Engineer: The target is peptide methionine sulfoxide reductase MsrA: MEKATFAAGCFWGVEAAFREVEGVISTRVGYTGGSTPNPSYKEVCTGRTGHAEAVEITYDPQIISYEEMLKIFWNIHDPTTSNRQGSDIGTQYRSAIFYHDKKQKETALSCFHKLQESGKFKTIVTEIEPVSEFYPAEDYHQQYFEKMGICSSGKCGWK
The starting minibinder is: QSQFQEFISLSRRAHEIILFEGAESKKGKELLKEIKKKFKEFKEEIKNGDYKKAIEFLKKFLEQ

Co-folded model of the target and the binder:
Amino acid sequence: MEKATFAAGCFWGVEAAFREVEGVISTRVGYTGGSTPNPSYKEVCTGRTGHAEAVEITYDPQIISYEEMLKIFWNIHDPTTSNRQGSDIGTQYRSAIFYHDKKQKETALSCFHKLQESGKFKTIVTEIEPVSEFYPAEDYHQQYFEKMGICSSGKCGWK
Amino acid sequence: QSQFQEFISLSRRAHEIILFEGAESKKGKELLKEIKKKFKEFKEEIKNGDYKKAIEFLKKFLEQ
Repeated sequence: MEKATFAAGCFWGVEAAFREVEGVISTRVGYTGGSTPNPSYKEVCTGRTGHAEAVEITYDPQIISYEEMLKIFWNIHDPTTSNRQGSDIGTQYRSAIFYHDKKQKETALSCFHKLQESGKFKTIVTEIEPVSEFYPAEDYHQQYFEKMGICSSGKCGWK
Repeated sequence: QSQFQEFISLSRRAHEIILFEGAESKKGKELLKEIKKKFKEFKEEIKNGDYKKAIEFLKKFLEQ
């Protein structure tokens, strides 16, 4: 089992998208990439912690590759807006990949360059950074859409 | 995708009201229960990618 960590705006929708993917074993939502230790949701919402809303994904690399995970990541959000995702404005909603090792870094950079060269997006602003401490969000944020009973995947309108 | 993104954004803002009230408070629990009831009412539309009713409800919820 391997881990992947992505930020692509509100982590509720990002988690829902990945939980229905074959080869994804588990997910948790949280805060990472900033400086404030042990942040609360309210603190992150100030925009002063530097943390992104992120999803940490445990997956089986024999079923789904990191490259396939990256294709999903870039397909589920707008990677061209700095510190914003749609109407959600703030550093916590930025597009970011937090790589867990050198191979993930190399794969993320390769996929980034291929996607930028493809012309699908104007200018991709996704940050590609090493993992740092991942602070799990409060329990009521975990599997939010599944707990609300309305969806169990990104099929809630990402198609 | 814009309808889905609007639904997510409005849901986030409605949930922030609940957090401001205190998620364990009587008022916070009542507000969460109201949202859950409405999302359950619109469950089939939401599953099929139709967020119009949920968005309308959330806009009213946020005007309180």

Analyst: All structures and binding outcomes here are computational predictions, and none has been measured.

Engineer: The first step is p.Ile8Trp/p.Arg12Asn, in the binder's first helix. How does it fare?

Analyst: It comes out behind in the prediction. It adds a bulky ring and removes a positive charge, but neither design has a reliable placement on the target, so contacts cannot explain the difference. The start remains the parent sequence, the best design so far.

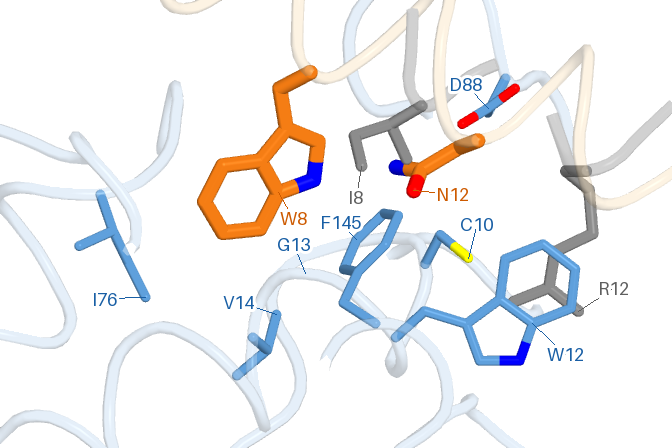
The p.Ile8Trp/p.Arg12Asn mutations near target Cys10, Trp12 and Phe145, with old side chains gray, new ones orange and target residues blue. Each close-up shows one of several predicted models, with close polar atoms joined by dashes; the discussion ignores those that don't recur across predictions.

Engineer: What about p.His15Phe/p.Ala23Leu, in that helix and the following loop?

Analyst: This is predicted to bind far better and becomes the parent sequence. The binder now docks convincingly, with Phe15 against target Trp12, Tyr140, His141 and Tyr144, and Leu23 against Tyr140. Both hydrophobic side chains plausibly suit this aromatic patch, though their contributions cannot be separated.

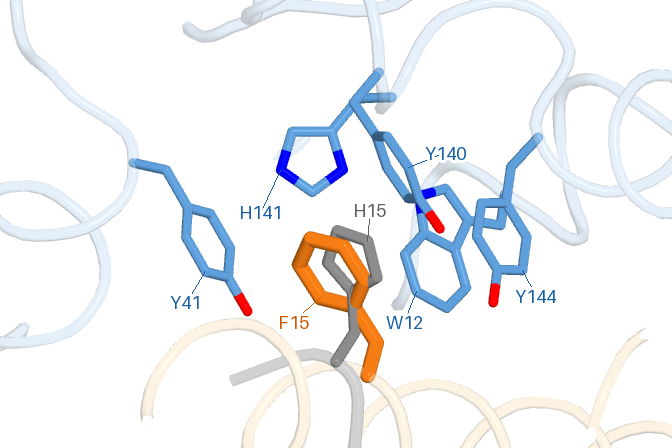
p.His15Phe with target Trp12, Tyr140, His141 and Tyr144.

Engineer: And p.Ile8Gln/p.Glu16Met, in the first helix?

Analyst: It falls far behind in the prediction. In the parent sequence, Ile8 rests on target Cys10, Gly13 and Phe145, while Glu16 hydrogen-bonds to target Tyr41. Making the first polar and the second nonpolar leaves no dependable binding mode, and either could be responsible.

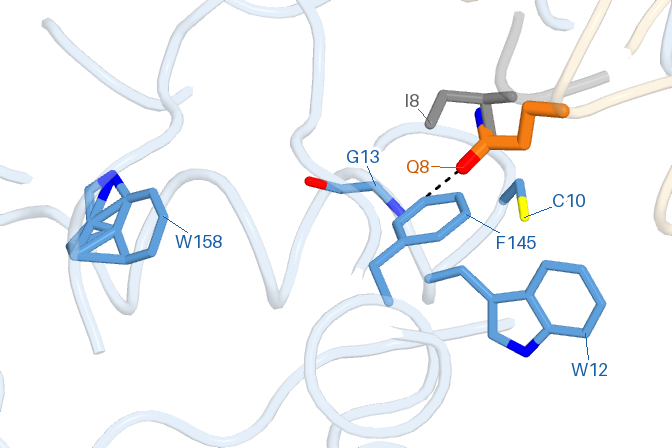
p.Ile8Gln with target Cys10, Gly13 and Phe145.

Engineer: How about p.Lys36Val/p.Tyr51Thr, in the second and third helices?

Analyst: Expect a much weaker binder. Val36 keeps lysine's contact with target Met148, but little Thr51 loses tyrosine's contact with target Trp158. The first helix also seems to shift: binder Phe4 trades target Gly13 for Cys156, and binder Ser11 leaves target Trp12 and Phe145.

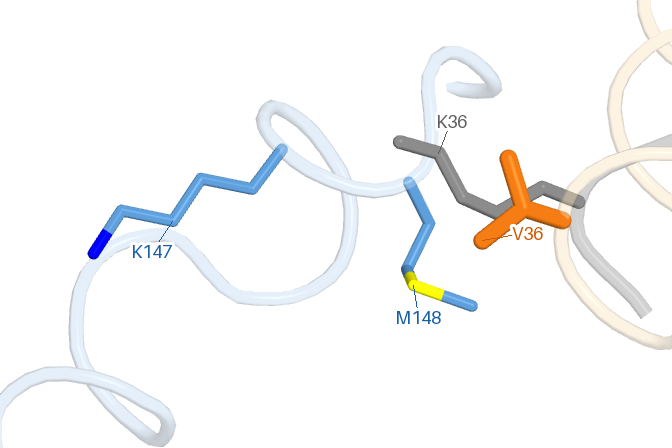
p.Lys36Val with target Lys147 and Met148.

Engineer: What does p.Phe15Tyr/p.Tyr51Leu do?

Analyst: It is predicted to bind far worse, and the docking becomes uncertain. The extra hydroxyl may fit poorly among the target's aromatic rings, or Leu51 may be a poor substitute against target Trp158. Both pairs that replace Tyr51 fare badly, but neither isolates it.

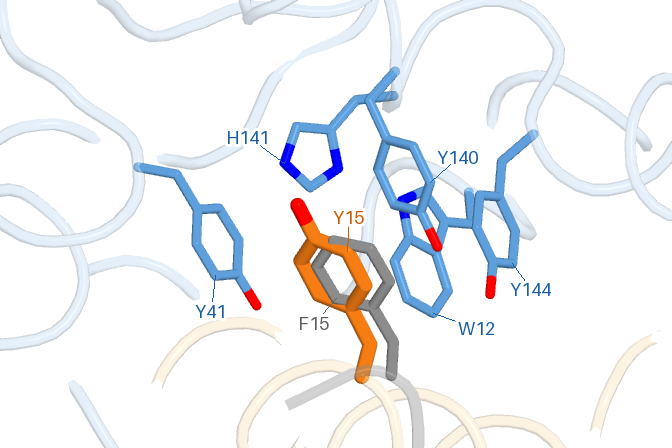
p.Phe15Tyr with target Trp12, Tyr140 and Tyr144.

Engineer: And p.Arg12Gln alone?

Analyst: Predicted binding is much weaker. Binder Arg12 lies against target Trp12 and Tyr41, hydrogen-bonds to Tyr41 and forms a salt bridge with Glu53. With shorter, neutral glutamine there is no reliable placement, suggesting that arginine's reach and charge anchor the helix.

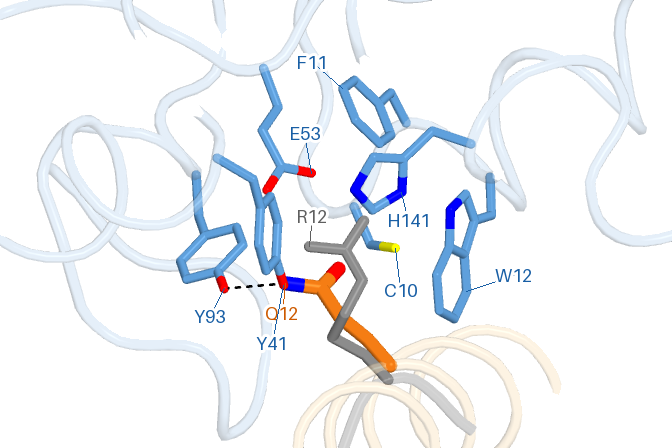
p.Arg12Gln with target Trp12, Tyr41 and Glu53.

Engineer: Next is p.Phe15His/p.Glu16Asp, at neighboring positions.

Analyst: That comes out behind in the prediction. Asp16 keeps glutamate's contacts with target Tyr41. His15 still touches target Trp12 and Tyr144, even hydrogen-bonding to the latter, but loses Tyr140 and His141. The smaller, more polar ring may cover this patch less well.

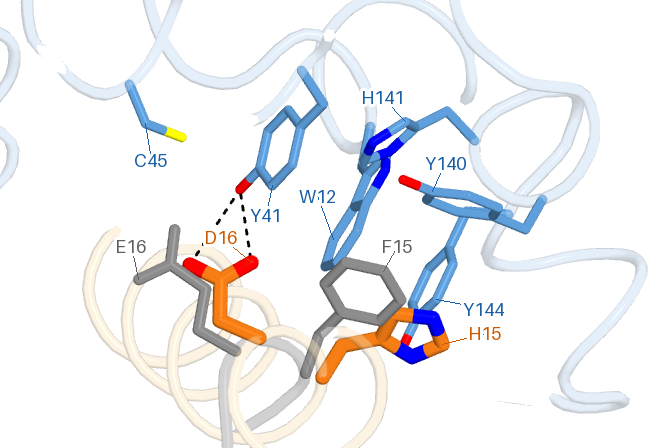
p.Phe15His/p.Glu16Asp with target Trp12, Tyr41, Tyr140 and Tyr144.

Engineer: What about p.Glu16Asp by itself?

Analyst: It is predicted to bind better and becomes the parent sequence. Aspartate keeps the hydrogen bond and packing with target Tyr41, and binder Leu19 gains contact with target Lys42, perhaps because the shorter acid permits a closer approach. This points to His15 as the previous step's liability.

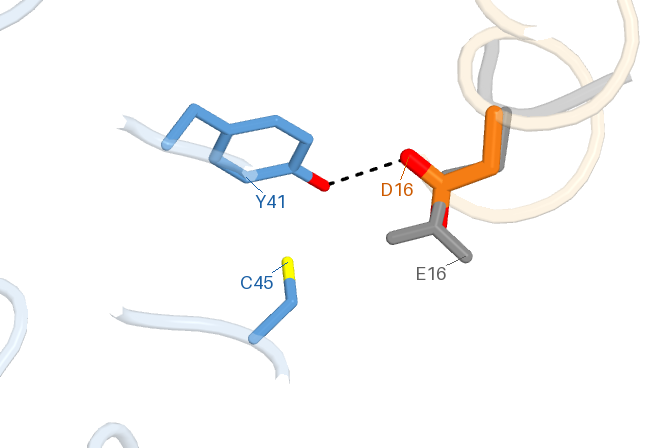
p.Glu16Asp with target Tyr41 and Cys45.

Engineer: How does p.Phe4Glu/p.Arg12Phe fare, in the first helix?

Analyst: It trails far behind in the prediction, without a convincing docking. Glu4 puts a charge where phenylalanine covered target Gly13 and Trp158, while Phe12 can supply neither arginine's salt bridge to target Glu53 nor its hydrogen bond to Tyr41.

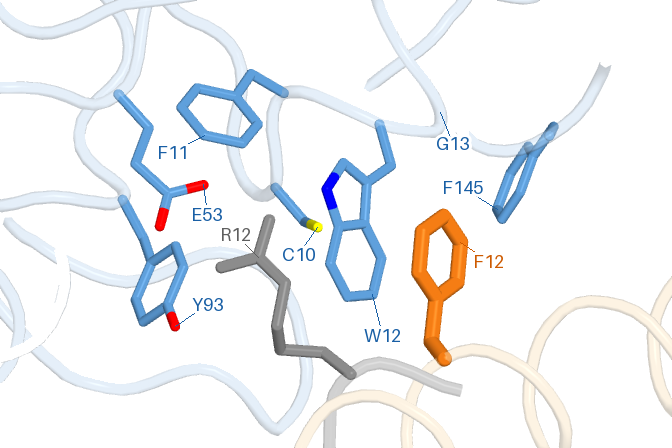
p.Arg12Phe with target Cys10, Trp12 and Glu53.

Engineer: And p.Ile8Val/p.Leu32Ala, in the first and second helices?

Analyst: This is expected to be a stronger binder, so both mutations enter the parent sequence. Val8 retains isoleucine's contacts with target Cys10, Gly13 and Phe145, and binder Arg12 now reaches Cys10 too. Ala32 gives up leucine's contact with target Met148. Less bulk may let the helices settle, but neither mutation can be credited alone.

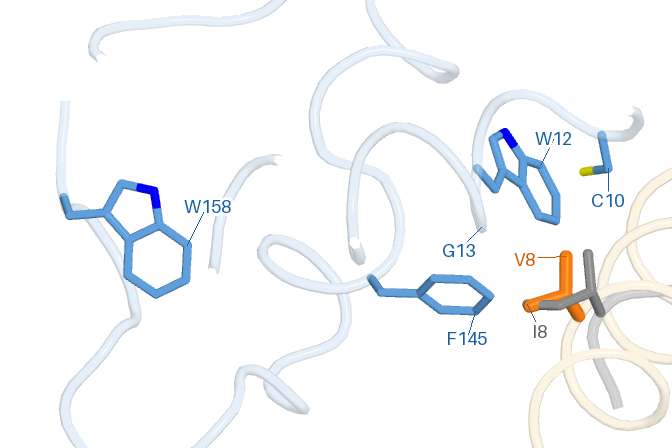
p.Ile8Val with target Cys10, Gly13 and Phe145.

Engineer: What happens with p.Phe7Met, in the first helix?

Analyst: It comes out about level in the prediction, so Phe7 stays. Phenylalanine touches target Phe145 and Ile150, whereas methionine keeps only Phe145. Binder Phe39 gains contact with Phe145, which may compensate.

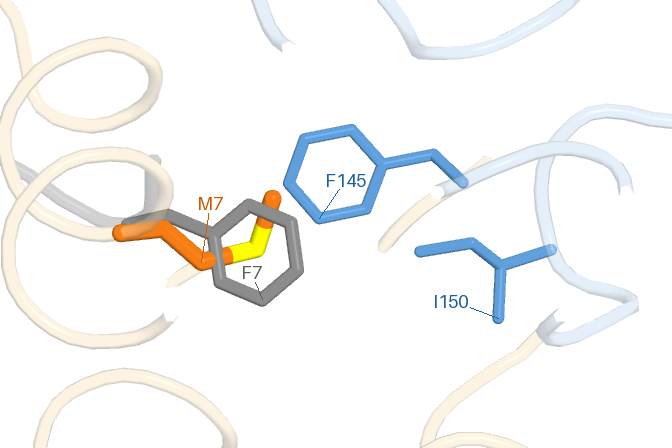
p.Phe7Met with target Phe145 and Ile150.

Engineer: And p.Asp16Glu/p.Leu19Glu, further along that helix?

Analyst: It is predicted to bind more weakly. Glu16 hydrogen-bonds to target Tyr41 but no longer packs against it. Glu19 touches target Tyr41 and Lys42 as leucine did, without forming a salt bridge. Undoing the favorable aspartate probably contributes, so the cost of Glu19 is unclear.

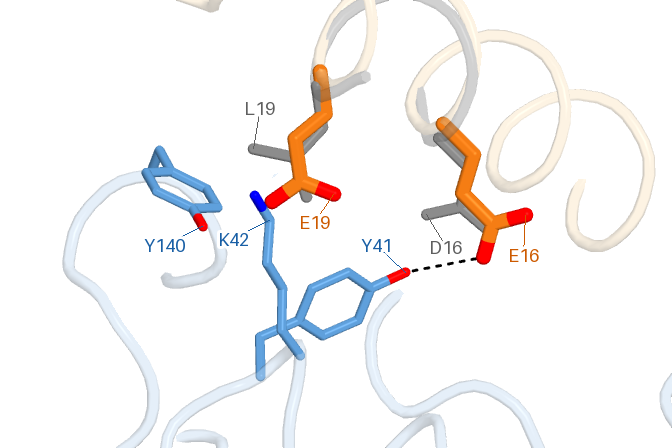
p.Asp16Glu/p.Leu19Glu with target Tyr41, Lys42 and Tyr140.

Engineer: What about p.Phe7Gln?

Analyst: The prediction puts it behind. Like methionine, glutamine keeps target Phe145 and loses Ile150, but its polar amide presumably suits this greasy surface less. Binder Arg12 also loses target Cys10, and binder Arg13 loses its hydrogen bond to the target's Ser87 backbone.

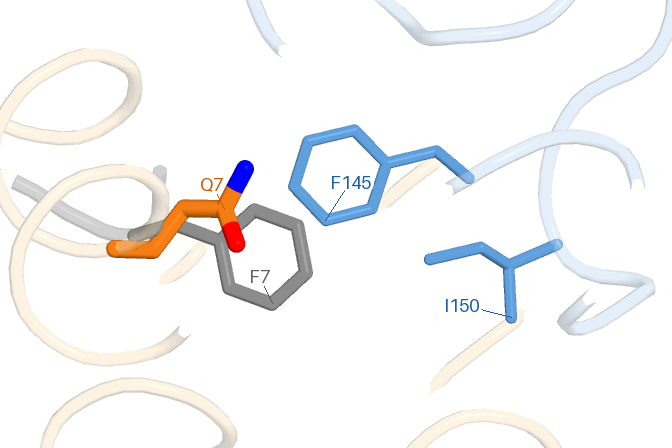
p.Phe7Gln with target Phe145 and Ile150.

Engineer: How does p.Val8Trp/p.Ser11Ile do, on the same helix face?

Analyst: It is expected to be a far weaker binder. Trp8 adds target Trp12 and Ile150 to valine's contacts, while Ile11 keeps Trp12 and swaps Phe145 for Tyr144. However, binder Phe7, Phe39 and Ile46 lose target Phe145, Met148 and Ile150, respectively. The added bulk seems to push neighbors away.

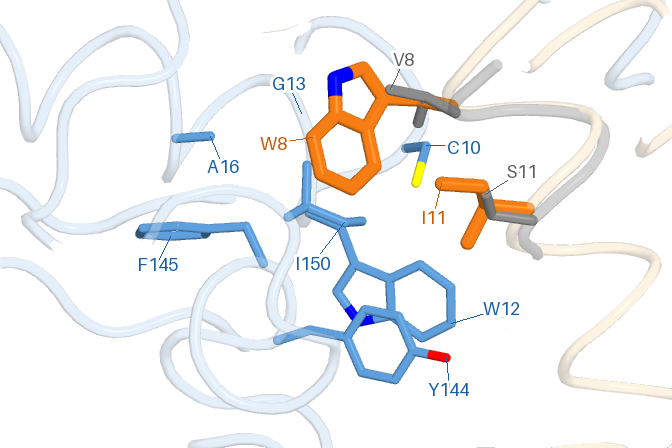
p.Val8Trp/p.Ser11Ile with target Trp12, Tyr144, Phe145 and Ile150.

Engineer: And p.Phe7Ile/p.Leu19Ala?

Analyst: Predicted binding is much worse. Ile7 holds neither target Phe145 nor Ile150, and Ala19 loses Tyr41 and Lys42. Binder Arg13 also lets go of target Ser87, and binder Ile35 of Met148. Both replacements are hydrophobic but apparently lack the reach.

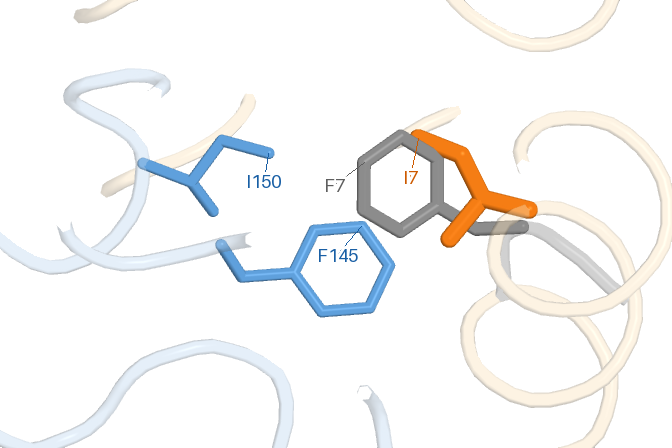
p.Phe7Ile with target Phe145 and Ile150.

Engineer: What comes of p.Ser11Tyr/p.Arg12Ala?

Analyst: It lands far behind in the prediction, with no trustworthy placement. Alanine cannot reproduce arginine's bonds to target Glu53 and Tyr41, and tyrosine may crowd the spot where serine meets target Trp12 and Phe145.

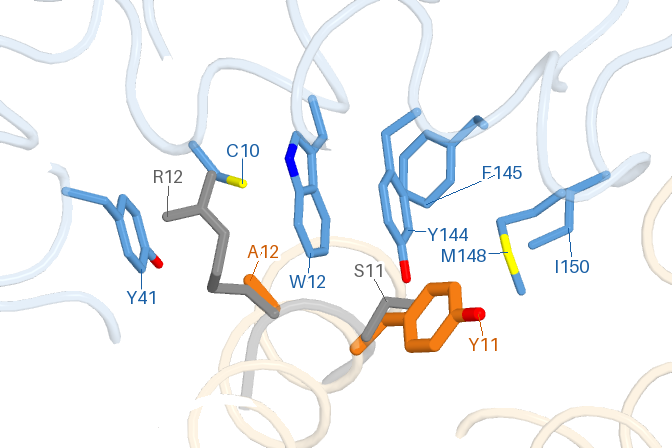
p.Ser11Tyr/p.Arg12Ala with target Trp12, Tyr41 and Phe145.

Engineer: And p.Arg12Lys/p.Arg13His?

Analyst: This is predicted to bind worse. Lys12 preserves the packing and the salt bridge to target Glu53 but loses the hydrogen bond to Tyr41. His13 bonds to target Asp88 instead of Ser87. Unlike the neutral replacements at binder position 12, lysine leaves the complex docked, suggesting that charge matters there.

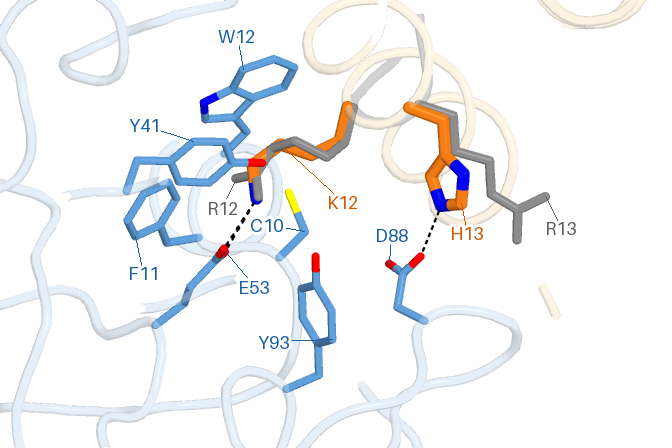
p.Arg12Lys/p.Arg13His with target Tyr41, Glu53 and Asp88.

Engineer: What about p.Gln5Tyr/p.Arg13Val, in the first helix?

Analyst: Expect much weaker binding. Tyr5 keeps glutamine's hydrogen bond to the target's Ile76 backbone, adds one to the His77 backbone and packs against Ile76. But Val13 cannot hydrogen-bond to target Ser87 as arginine did, and binder Ser11 loses target Trp12. Those losses may outweigh the gains.

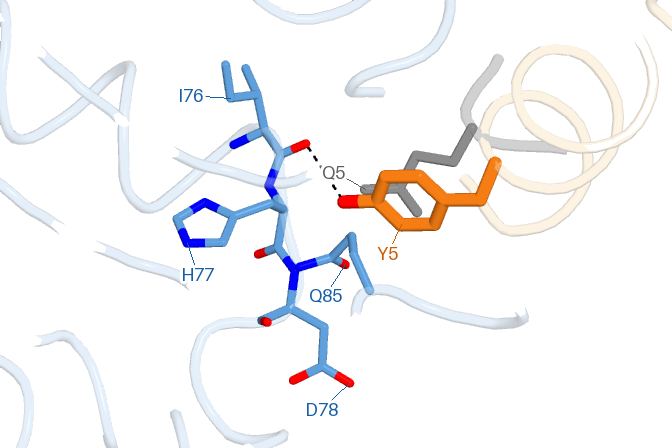
p.Gln5Tyr with target Ile76, His77 and Gln85.

Engineer: How does p.Lys40Leu/p.Lys47Asp fare, in the second helix?

Analyst: It is predicted to bind more tightly and becomes the parent sequence. Lys40 only grazed target Met148, and Lys47 had no lasting contact. Now Leu40 rests on target Gly149, while Asp47 hydrogen-bonds to Ser153 and the Cys151 backbone. Binder Lys43 also bonds to the Gly149 backbone, and binder Phe4 gains target Cys156 and Gly157. Together, the mutations appear to secure this target loop.

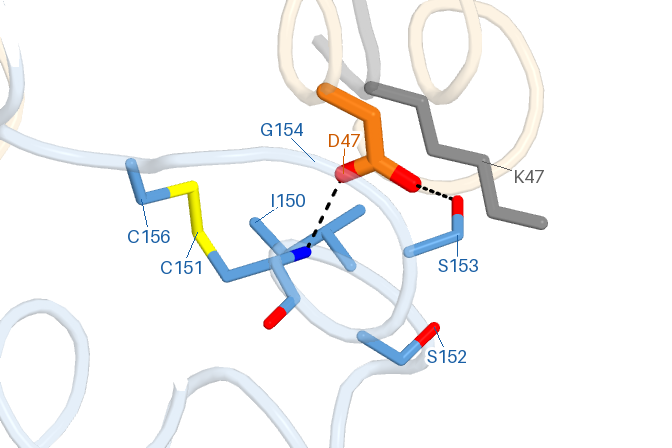
p.Lys47Asp with target Cys151, Ser152 and Ser153.

Engineer: Which design is best overall?

Analyst: That one, which is predicted to bind far better than the start, with a confidently modelled interface. It carries p.Ile8Val/p.His15Phe/p.Glu16Asp/p.Ala23Leu/p.Leu32Ala/p.Lys40Leu/p.Lys47Asp.

Its sequence is: QSQFQEFVSLSRRAFDIILFEGLESKKGKELAKEIKKKFLEFKEEIDNGDYKKAIEFLKKFLEQ

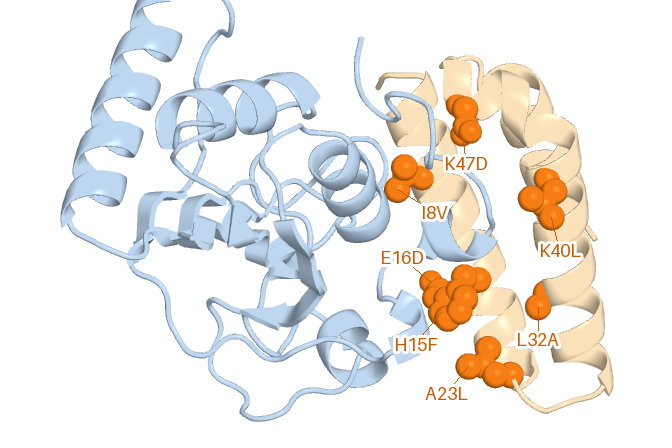
The final complex, with the target pale blue, the binder pale orange and side chains that differ from the start as orange spheres.

Engineer: So what does this target want from a binder?

Analyst: The predictions favor a first helix with arginine at position 12, reaching target Glu53 and Tyr41, and a short acid at 16, also bonding to Tyr41. Around them they favor hydrophobic side chains: Phe15 and Leu23 on the target's Trp12 and Tyr140 patch, Leu19 on Tyr41 and Lys42, and phenylalanine or methionine at 7 against Phe145. Modest side chains, Val8 and Ser11, fit where the helix runs close to the target.

On the second helix, they favor nonpolar Ile35, Phe39, Leu40 and Ile46 along target Met148 to Ile150, with Lys43 and Asp47 hydrogen-bonding to the adjoining loop.

They disfavor neutral replacements for binder Arg12, glutamine at 7 and histidine at 15. Added bulk at 8 and 11, and replacing Phe4, Arg13 or Tyr51, also look risky, though that evidence comes only from paired mutations.